Designing an antibody Fv against the Tn916 excisionase

Target, transposon Tn916 excisionase from Selenomonadaceae: MKTEIAPEAKYCMTVEEAAAYFNVGIKRLICLLESPEGADLMLMVGVKRLVKRKKMEQYLDRLYSL

Starting Fv: VH: QVQLQESGPGLVKPSETLSLTCSISGVSVSSLLWSWIRQSPGKGLEWIGYIYKSTEINYNPSLKSRLTISVDTSKNQFSLKITSVTAADTAVYYCASLDFQLSPRIEYWGQGTPVTVSS VL: EIVLTQSPATLSVSPGGRASLSCRASQSVSSPMSWYQQKPGQAPRLVIYGDSNRATDISPRFSGSRSGTDFNLTISRMQSGDFAVYFCQQFSSDSDTFGQGTKLEIK

The two are predicted to dock like this:
């Protein structure tokens, strides 16, 4: 049985979860995470790529367009 | 292990519609980002478009008015249609997957299927 | 639109030699680059991703690098299986583009 945590309560999200939560296409999100700007937005846990929710929120708050 | 196989007619008449299907085994069509790429002597490798989970679709801007990419989850397949074809659409067509776990890269390729547009 | 220009078009190298292939982007590319190897009658095969990471089962003789808008693939101690056509690729959120290819042939 999988434990469910509300998206707004998560520290880190999967790439799929982040794409849905932030309303950003998955390819655009991946390209951002691989760019220099994205280095602070992600966390690698082994081979698993996660998105830092609060960091991503702060980053998007500074943008006019992505 | 993941395997991709393109299928469809090898010969298409000008102005008609090119239709291709990619059959996928070893992974769900819902789990990766899927692309069509073609290769011709004149233009080399050219990205056509991608689809993710039936709902995120993006097309090469130079072709987008003629393209449809779709998914059939029951058959574990995705497909390409190009309308109003011309000789410029003659190419080997590949289906491919993009693995987004580490870095964007095309990890799995089909064998390729040649398509000729000729009267 | 980002155009990738590969040079040279053809490169002749003796077995055991060193090949250096160049790929230049027409404008800044912040996203990572990939390199593919293609032999006649086969689909392309990924050799480098993320500018400099070797794909699974790719020999350490292959290395990739980026300097500004210039991207390079180096193959040391060339073996018979390394003679093929090589393509660079950039990813972007709206479209991908490939270089025209460099044919690496036996000298």
């Amino acid at each position: 049985m999988k434990t469910e945590i509300a998206p707004e309560a998560k520290y880190c999200m999967t790439v799929e979860e982040a794409a849905a939560y932030f309303n950003v296409g998955i390819k655009r999100l991946i390209c951002l995470l691989e760019s220099p700007e994205g280095a602070d937005l992600m966390l690698m846990v082994g081979v698993k790529r996660l998105v830092k929710r609060k960091k991503m929120e702060q980053y998007l708050d500074r943008l006019y367009s992505l | 292990q993941v395997q991709l196989q393109e299928s469809g007619p090898g010969l298409v008449k000008p102005s008609e519609t090119l239709s291709l299907t990619c059959s996928i085994s070893g992974v769900s069509v819902s789990s990766l980002l899927w692309s069509w790429i073609r290769q011709s002597p004149g233009k080399g490798l050219e990205w056509i478009g991608y689809i993710y989970k039936s709902t995120e679709i993006n097309y090469n801007p130079s072709l987008k008015s003629r393209l449809t990419i779709s998914v059939d989850t029951s058959k574990n397949q995705f497909s390409l249609k190009i309308t109003s074809v011309t000789a410029a659409d003659t190419a080997v067509y590949y289906c491919a997957s993009l693995d987004f776990q580490l870095s964007p890269r095309i990890e799995y390729w089909g064998q390729g299927t040649p398509v000729t547009v000729s009267s | 639109e980002i155009v990738l220009t590969q040079s040279p078009a053809t490169l002749s190298v003796s077995p055991g030699g060193r090949a250096s292939l160049s790929c230049r982007a027409s404008q800044s590319v912040s996203s990572p680059m990939s390199w593919y190897q293609q032999k006649p009658g086969q689909a392309p095969r990924l050799v480098i991703y993320g500018d400099s990471n070797r794909a699974t089962d790719i020999s350490p003789r292959f290395s990739g690098s980026r300097s500004g808008t210039d991207f390079n693939l180096t193959i040391s101690r060339m073996q018979s299986g390394d003679f093929a056509v090589y393509f660079c690729q950039q990813f972007s959120s709206d479209s991908d583009t490939f270089g025209q290819g460099t044919k690496l042939e036996i000298k």

The site combines a helical surface of the target, including Ile26, Lys27, Arg28, Ile30 and Glu34, with a loop and strand at Val47 and Arg49. The heavy chain covers the hydrophobic side chains and hydrogen-bonds to Arg49, while light-chain Asp94 and Asp96 form salt bridges with Arg28 and Lys27, respectively. Numbering runs sequentially along each chain, and residues without a heavy-chain or light-chain label belong to the target. All structures and outcomes here are computed, and no affinity has been measured.

1. Heavy-chain Y52I/E56L replaces a tyrosine lying against Ile26 and a glutamate that hydrogen-bonds to the backbone of Ile26 and Lys27. The variant ranks far worse than the starting design, with no reliable binding mode. Leucine cannot accept those hydrogen bonds, though losing the ring may matter too.

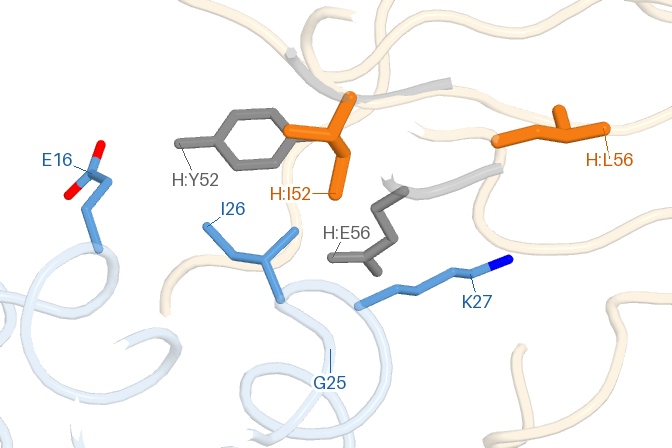
Heavy-chain Y52I/E56L overlaid on the earlier pose near Glu16, Ile26 and Lys27, with old side chains gray, new ones orange and target residues blue. These views use one predicted model apiece and draw its polar contacts as dashes; some don't hold up in repeat predictions, and the text doesn't count them.

2. Heavy-chain N58G and light-chain N53R change asparagines that make no consistent contact with the target. The pair is expected to enhance affinity, and this becomes the working design. Neither new residue engages the target steadily, but heavy-chain Phe100 now reaches Val15, so the benefit may be indirect.

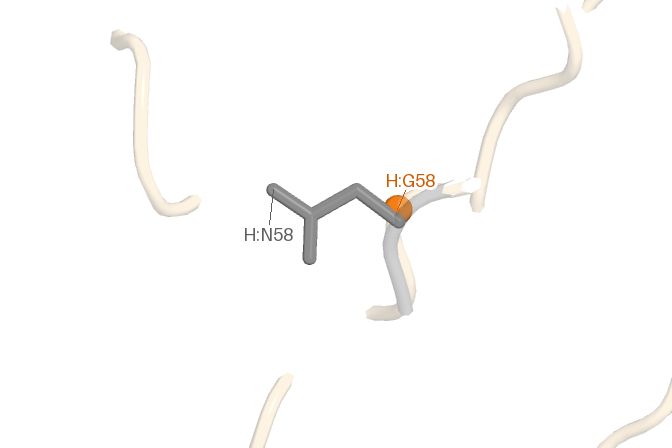
Heavy-chain N58G, with no target residue near enough to draw.

3. Heavy-chain E56V/F100Y alters the backbone-binding glutamate and the phenylalanine nestled among Val15, Glu16, Ile26 and Ile30. The modelled interaction gets much weaker, and its geometry becomes uncertain. Valine gives up the hydrogen bonds, and the tyrosine hydroxyl may sit poorly in a largely nonpolar patch.

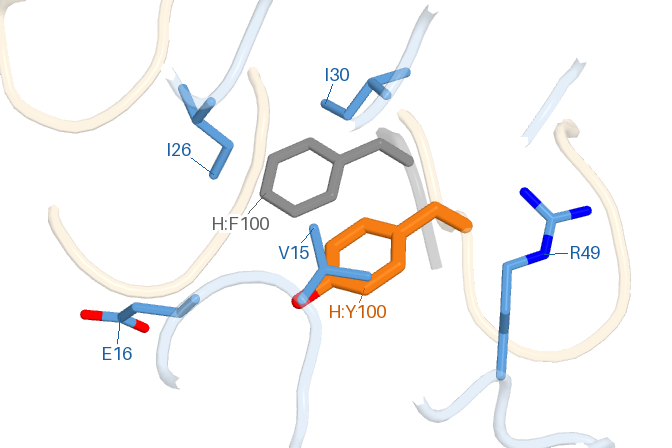
Heavy-chain F100Y among Val15, Glu16, Ile26 and Ile30.

4. Heavy-chain Tyr50 rests against Lys27, and light-chain Ser93 against Arg28 and Cys31. Heavy-chain Y50Q with light-chain S93F is predicted to destabilize the complex. Both new residues keep those neighbours, and the glutamine even hydrogen-bonds to Lys27. The contacts offer no clear explanation, although a ring may cover the lysine better.

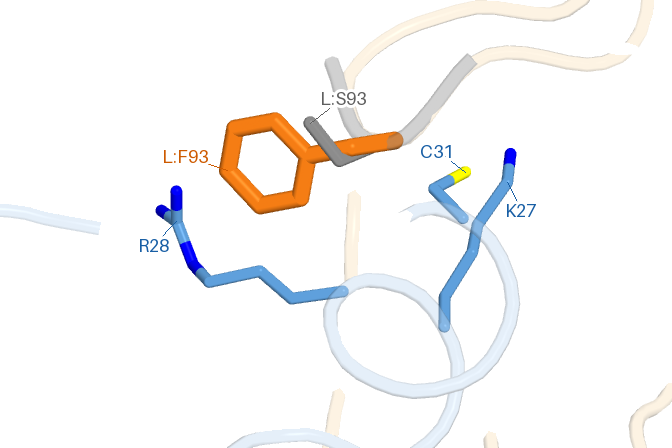
Light-chain S93F beside Arg28 and Cys31.

5. Light-chain S93V/D96N changes that same serine and the aspartate paired with Lys27. A large drop in affinity is predicted, and the Fv finds no dependable placement. Asparagine keeps aspartate's shape without its charge, making the lost salt bridge a plausible cause, though valine may contribute.

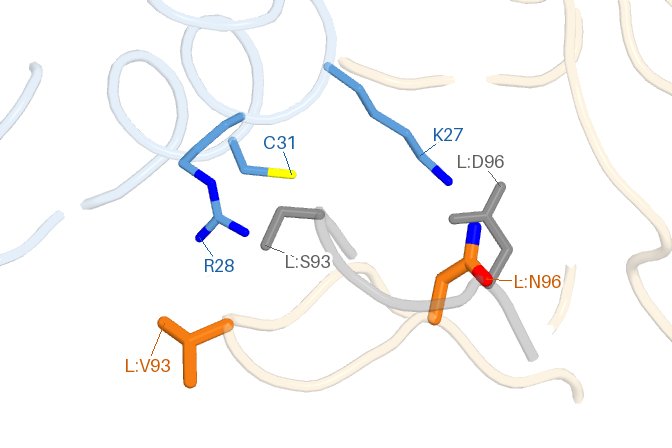
Light-chain S93V/D96N overlaid on the earlier pose near Lys27, Arg28 and Cys31.

6. Heavy-chain Q101R replaces a glutamine that only grazes Val47 and Arg49, and light-chain S95L a serine with no regular partner. This variant ranks far better and takes over as the working design. Heavy-chain Arg101 makes a backbone-to-backbone hydrogen bond with Arg49, while the leucine stays clear of the target. Elsewhere in the heavy chain, Lys53 gains a salt bridge with Glu16 and Leu98 meets Ile30, as Pro104 leaves Ile30 and Glu34. The gain probably reflects a reseated CDR-H3, which either replacement could promote.

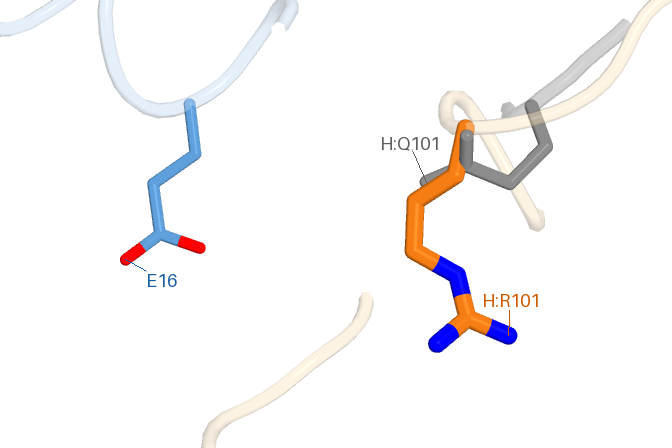
Heavy-chain Q101R with the target's Glu16.

7. Heavy-chain Y50T and light-chain S93G remove the ring beside Lys27 and a hydroxyl now hydrogen-bonded to Arg28. The variant is expected to reduce affinity sharply, and no convincing complex emerges. The smaller residues probably leave these basic side chains poorly supported.

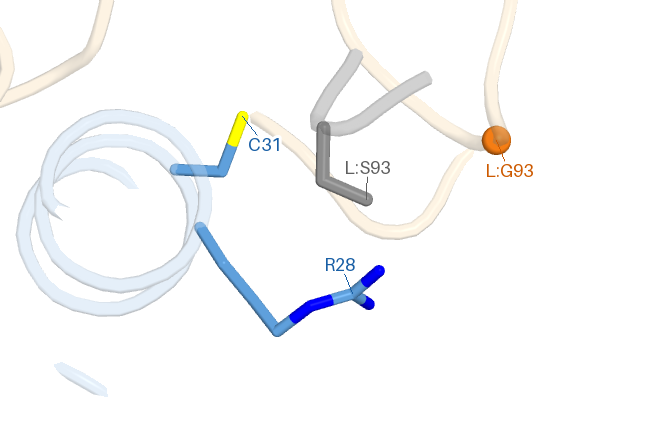
Light-chain S93G overlaid on the earlier pose near Arg28 and Cys31.

8. Light-chain F91L/S92F changes a ring touching Lys27, Ile30 and Cys31, and a serine whose backbone bonds to Lys27. The modelled interaction weakens greatly. The bond to Lys27 survives, but the leucine misses Ile30, and heavy-chain Ser103 loses its packing on Met44 and its backbone bond to Val47. Altered bulk here seems to disturb the neighbouring CDR-H3.

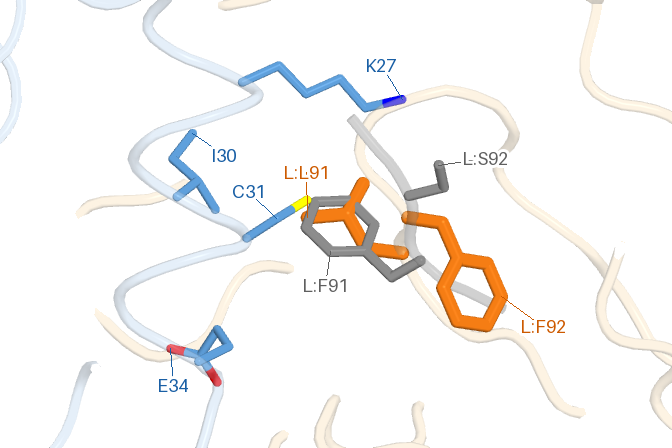
Light-chain F91L/S92F near Lys27, Ile30 and Cys31.

9. Heavy-chain Y52H/E56H puts histidines in place of the tyrosine on Ile26 and the glutamate at the Ile26–Lys27 backbone. It ranks far worse, without a well-defined pose. Exposed backbone amides near the start of a helix generally suit a carboxylate, which histidine probably imitates poorly.

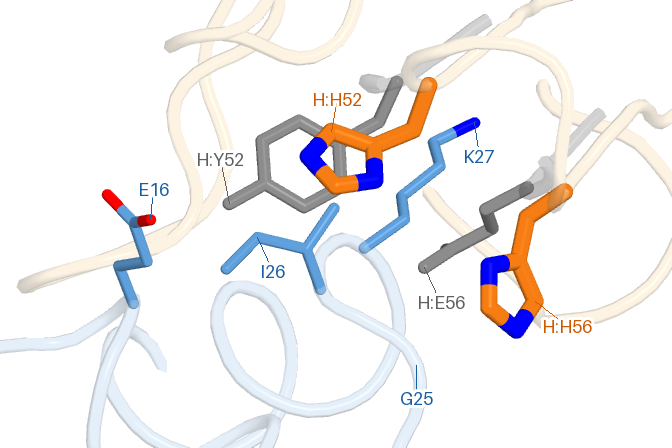
Heavy-chain Y52H/E56H overlaid on the earlier pose near Gly25, Ile26 and Lys27.

10. Heavy-chain R105E reverses a charge paired with Glu34, while light-chain F91V shrinks the ring over Lys27, Ile30 and Cys31. Together they are predicted to destabilize the complex severely, leaving no trustworthy model. Repulsion from Glu34 and lost hydrophobic cover are both plausible causes.

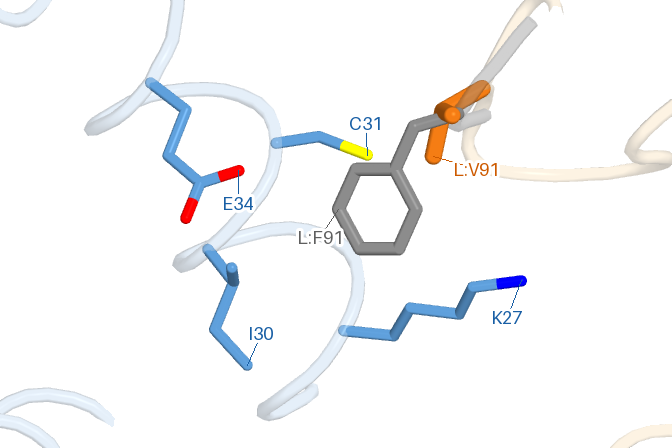
Light-chain F91V overlaid on the earlier pose near Lys27, Ile30, Cys31 and Glu34.

11. Heavy-chain S103P replaces the serine that touches Met44 and bonds to the Val47 backbone, and light-chain R53K an arginine now lying against Glu34. Expected affinity falls steeply. The Fv shifts, the proline merely brushes Glu34 and Arg49, and the lysine has no steady partner. Proline lacks a backbone amide hydrogen and restricts the loop, which may prevent pairing with Val47.

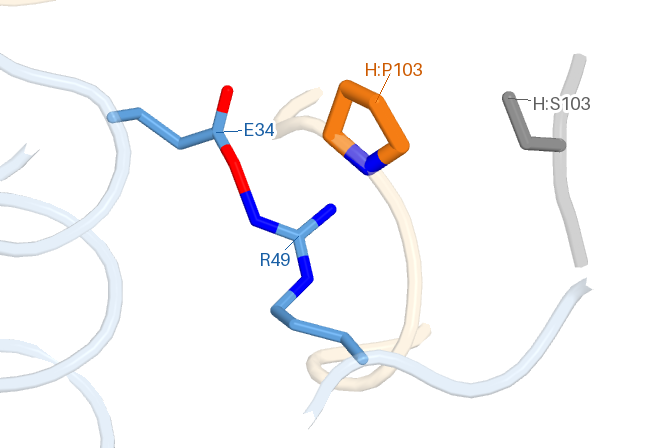
Heavy-chain S103P near Glu34 and Arg49, with the old binder overlaid on the new pose.

12. Heavy-chain L33D/K53P changes a leucine against Lys27 and the lysine paired with Glu16. The modelled interaction becomes much weaker, with no credible docking. Aspartate might complement Lys27, but it sacrifices nonpolar packing, and proline removes the salt bridge and may distort CDR-H2.

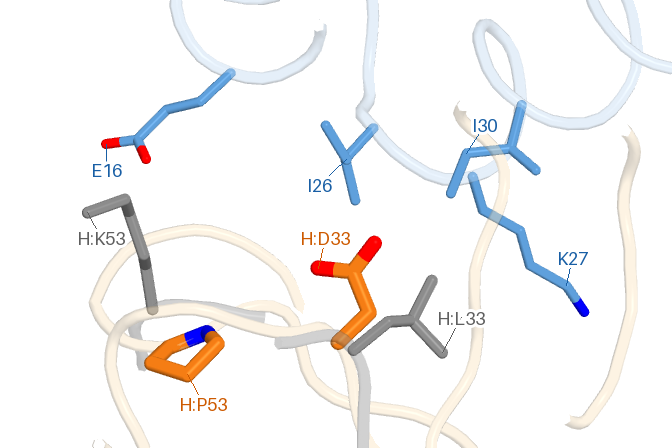
Heavy-chain L33D/K53P overlaid on the earlier pose near Glu16 and Lys27.

13. Heavy-chain Leu102 leans on Val47 and bonds to Arg49 through its backbone, and light-chain Arg53 borders Glu34. Heavy-chain L102A with light-chain R53E ranks far worse. The alanine hardly reaches the target, the glutamate makes no lasting contact, and heavy-chain Ser103 lets go of Met44 and Val47. The leucine may help anchor the loop, though an acid near Glu34 could also hurt.

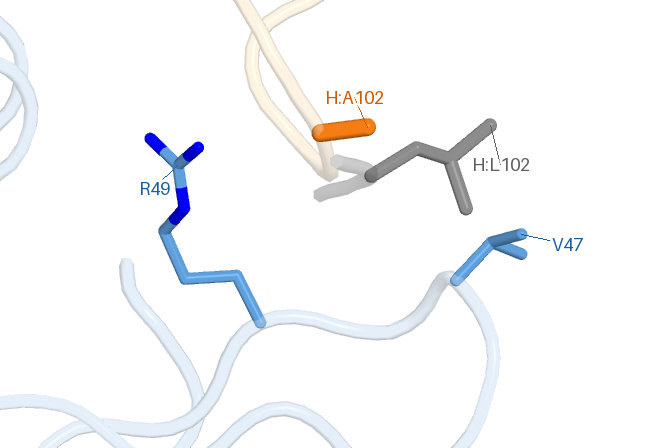
Heavy-chain L102A beside Val47 and Arg49.

14. Heavy-chain L102G with light-chain R53K revisits those contacts with Val47, Arg49 and Glu34. This pair is expected to reduce affinity markedly. Glycine keeps the backbone bond to Arg49 but cannot cover Val47, the lysine does not hold Glu34, and heavy-chain Lys53 loses Glu16. Backbone bonding alone seems insufficient, although both replacements of the leucine also remove the light-chain arginine.

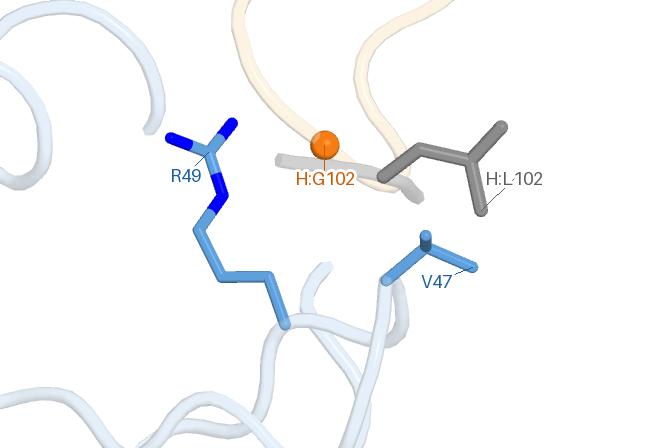
Heavy-chain L102G beside Val47 and Arg49.

15. Heavy-chain Y52L/S103T exchanges the ring on Ile26 and the serine beside Met44 and Val47. Strong destabilization is predicted, and the binding mode is unresolved. Leucine may fit Ile26 less well, or threonine's extra methyl may crowd the loop.

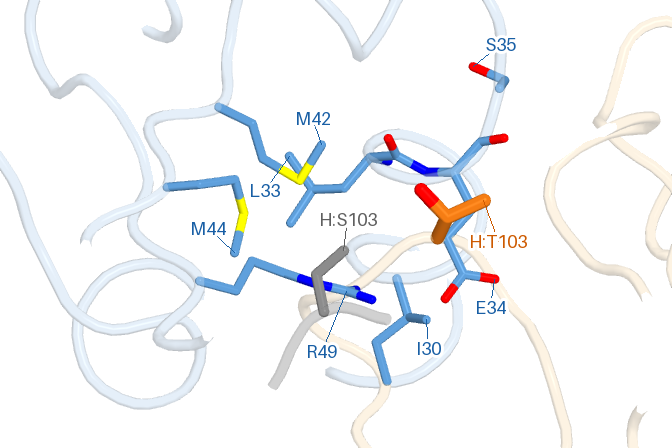
Heavy-chain S103T overlaid on the earlier pose near Met42, Met44 and Arg49.

16. Heavy-chain L33I/W34S changes the leucine against Lys27 and a tryptophan with no stable target contact. The modelled interaction gets stronger, making this the working design. Isoleucine touches Ile26 as well as Lys27, and heavy-chain Tyr52 gains a hydrogen bond to Glu16, although heavy-chain Leu98 leaves Ile30. The branched side chain may fit better, or the serine, which stays off the target, may let the loops resettle.

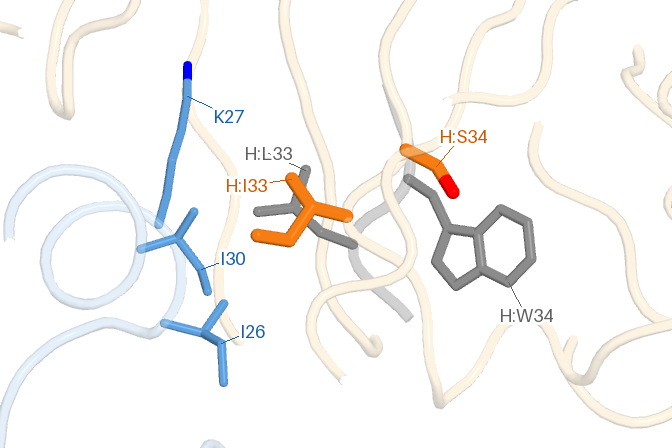
Heavy-chain L33I/W34S near Ile26, Lys27 and Ile30.

17. Heavy-chain Y52H and light-chain F91H replace the rings on Glu16 and Ile26 and on Lys27, Ile30 and Cys31, respectively. The variant ranks far worse. The Fv moves, taking heavy-chain His52 to Lys48 and light-chain His91 to Met44 and Gly46, while the light-chain Ser92 and Ser93 hydrogen bonds disappear. These smaller, more polar rings apparently cannot hold the original surface.

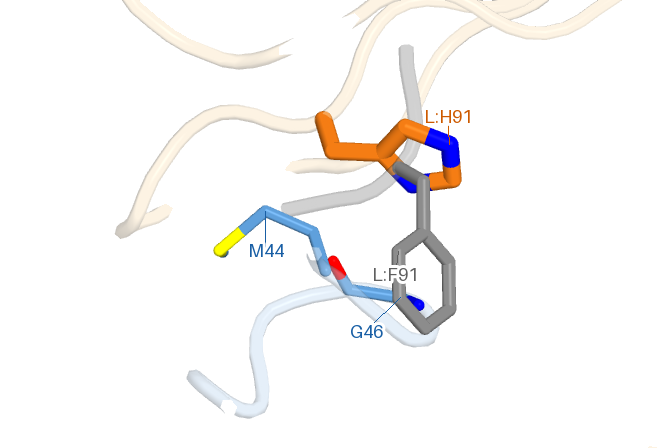
Light-chain F91H near Met44 and Gly46, with the old binder overlaid on the new pose.

18. Heavy-chain E56V/S103A alters the glutamate at the Ile26–Lys27 backbone and the serine contacting Met44, Val47 and Arg49. It is expected to reduce affinity. Alanine retains Met44 and the Val47 backbone bond, whereas valine loses its hold on the target. That points toward the missing glutamate, without isolating it.

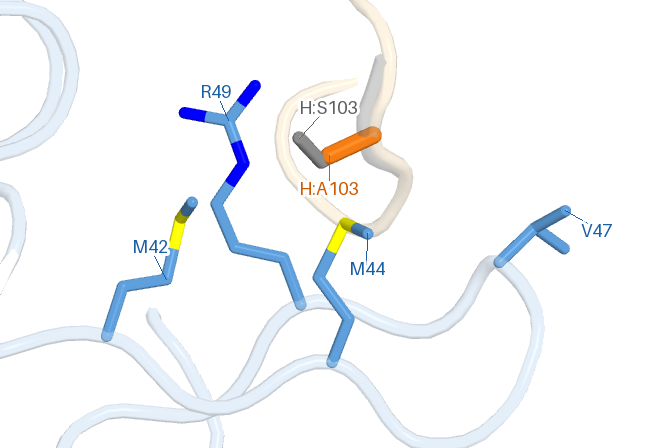
Heavy-chain S103A near Met44, Val47 and Arg49.

The best design is variant 16, which carries heavy-chain L33I/W34S/N58G/Q101R and light-chain N53R/S95L. It ranks far better than the start and has a confidently predicted interface.

Final Fv: VH: QVQLQESGPGLVKPSETLSLTCSISGVSVSSLISSWIRQSPGKGLEWIGYIYKSTEIGYNPSLKSRLTISVDTSKNQFSLKITSVTAADTAVYYCASLDFRLSPRIEYWGQGTPVTVSS VL: EIVLTQSPATLSVSPGGRASLSCRASQSVSSPMSWYQQKPGQAPRLVIYGDSRRATDISPRFSGSRSGTDFNLTISRMQSGDFAVYFCQQFSSDLDTFGQGTKLEIK

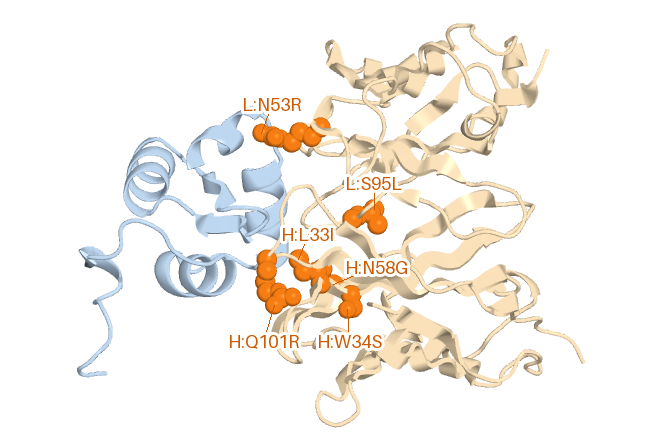
The final complex, with the target pale blue, the binder pale orange and side chains that differ from the start as orange spheres.

Because replacements came in pairs, individual preferences remain inferences. The predictions favor hydrophobic cover over the target's helical surface: heavy-chain Ile33, Tyr50 and Tyr52 around Ile26 and Lys27, with heavy-chain Phe100 and light-chain Phe91 on Ile30. Around this they favor complementary charges, with light-chain Asp96 and Asp94 at Lys27 and Arg28, and heavy-chain Lys53 and Arg105 at Glu16 and Glu34. Heavy-chain Glu56 supplies a carboxylate for the Ile26–Lys27 backbone, and light-chain Ser93 a small hydrogen-bonding partner for Arg28.

Along Val47 and Arg49, the models favor backbone bonds from heavy-chain residues 101 to 103, with leucine at 102 and a small, unbranched residue at 103. They disfavor shrinking the aromatic rings, neutralizing or reversing the paired charges, and placing proline at heavy-chain 53 or 103. The predicted gains come from changing residues with little or no target contact and from a conservative hydrophobic swap, while keeping these anchors.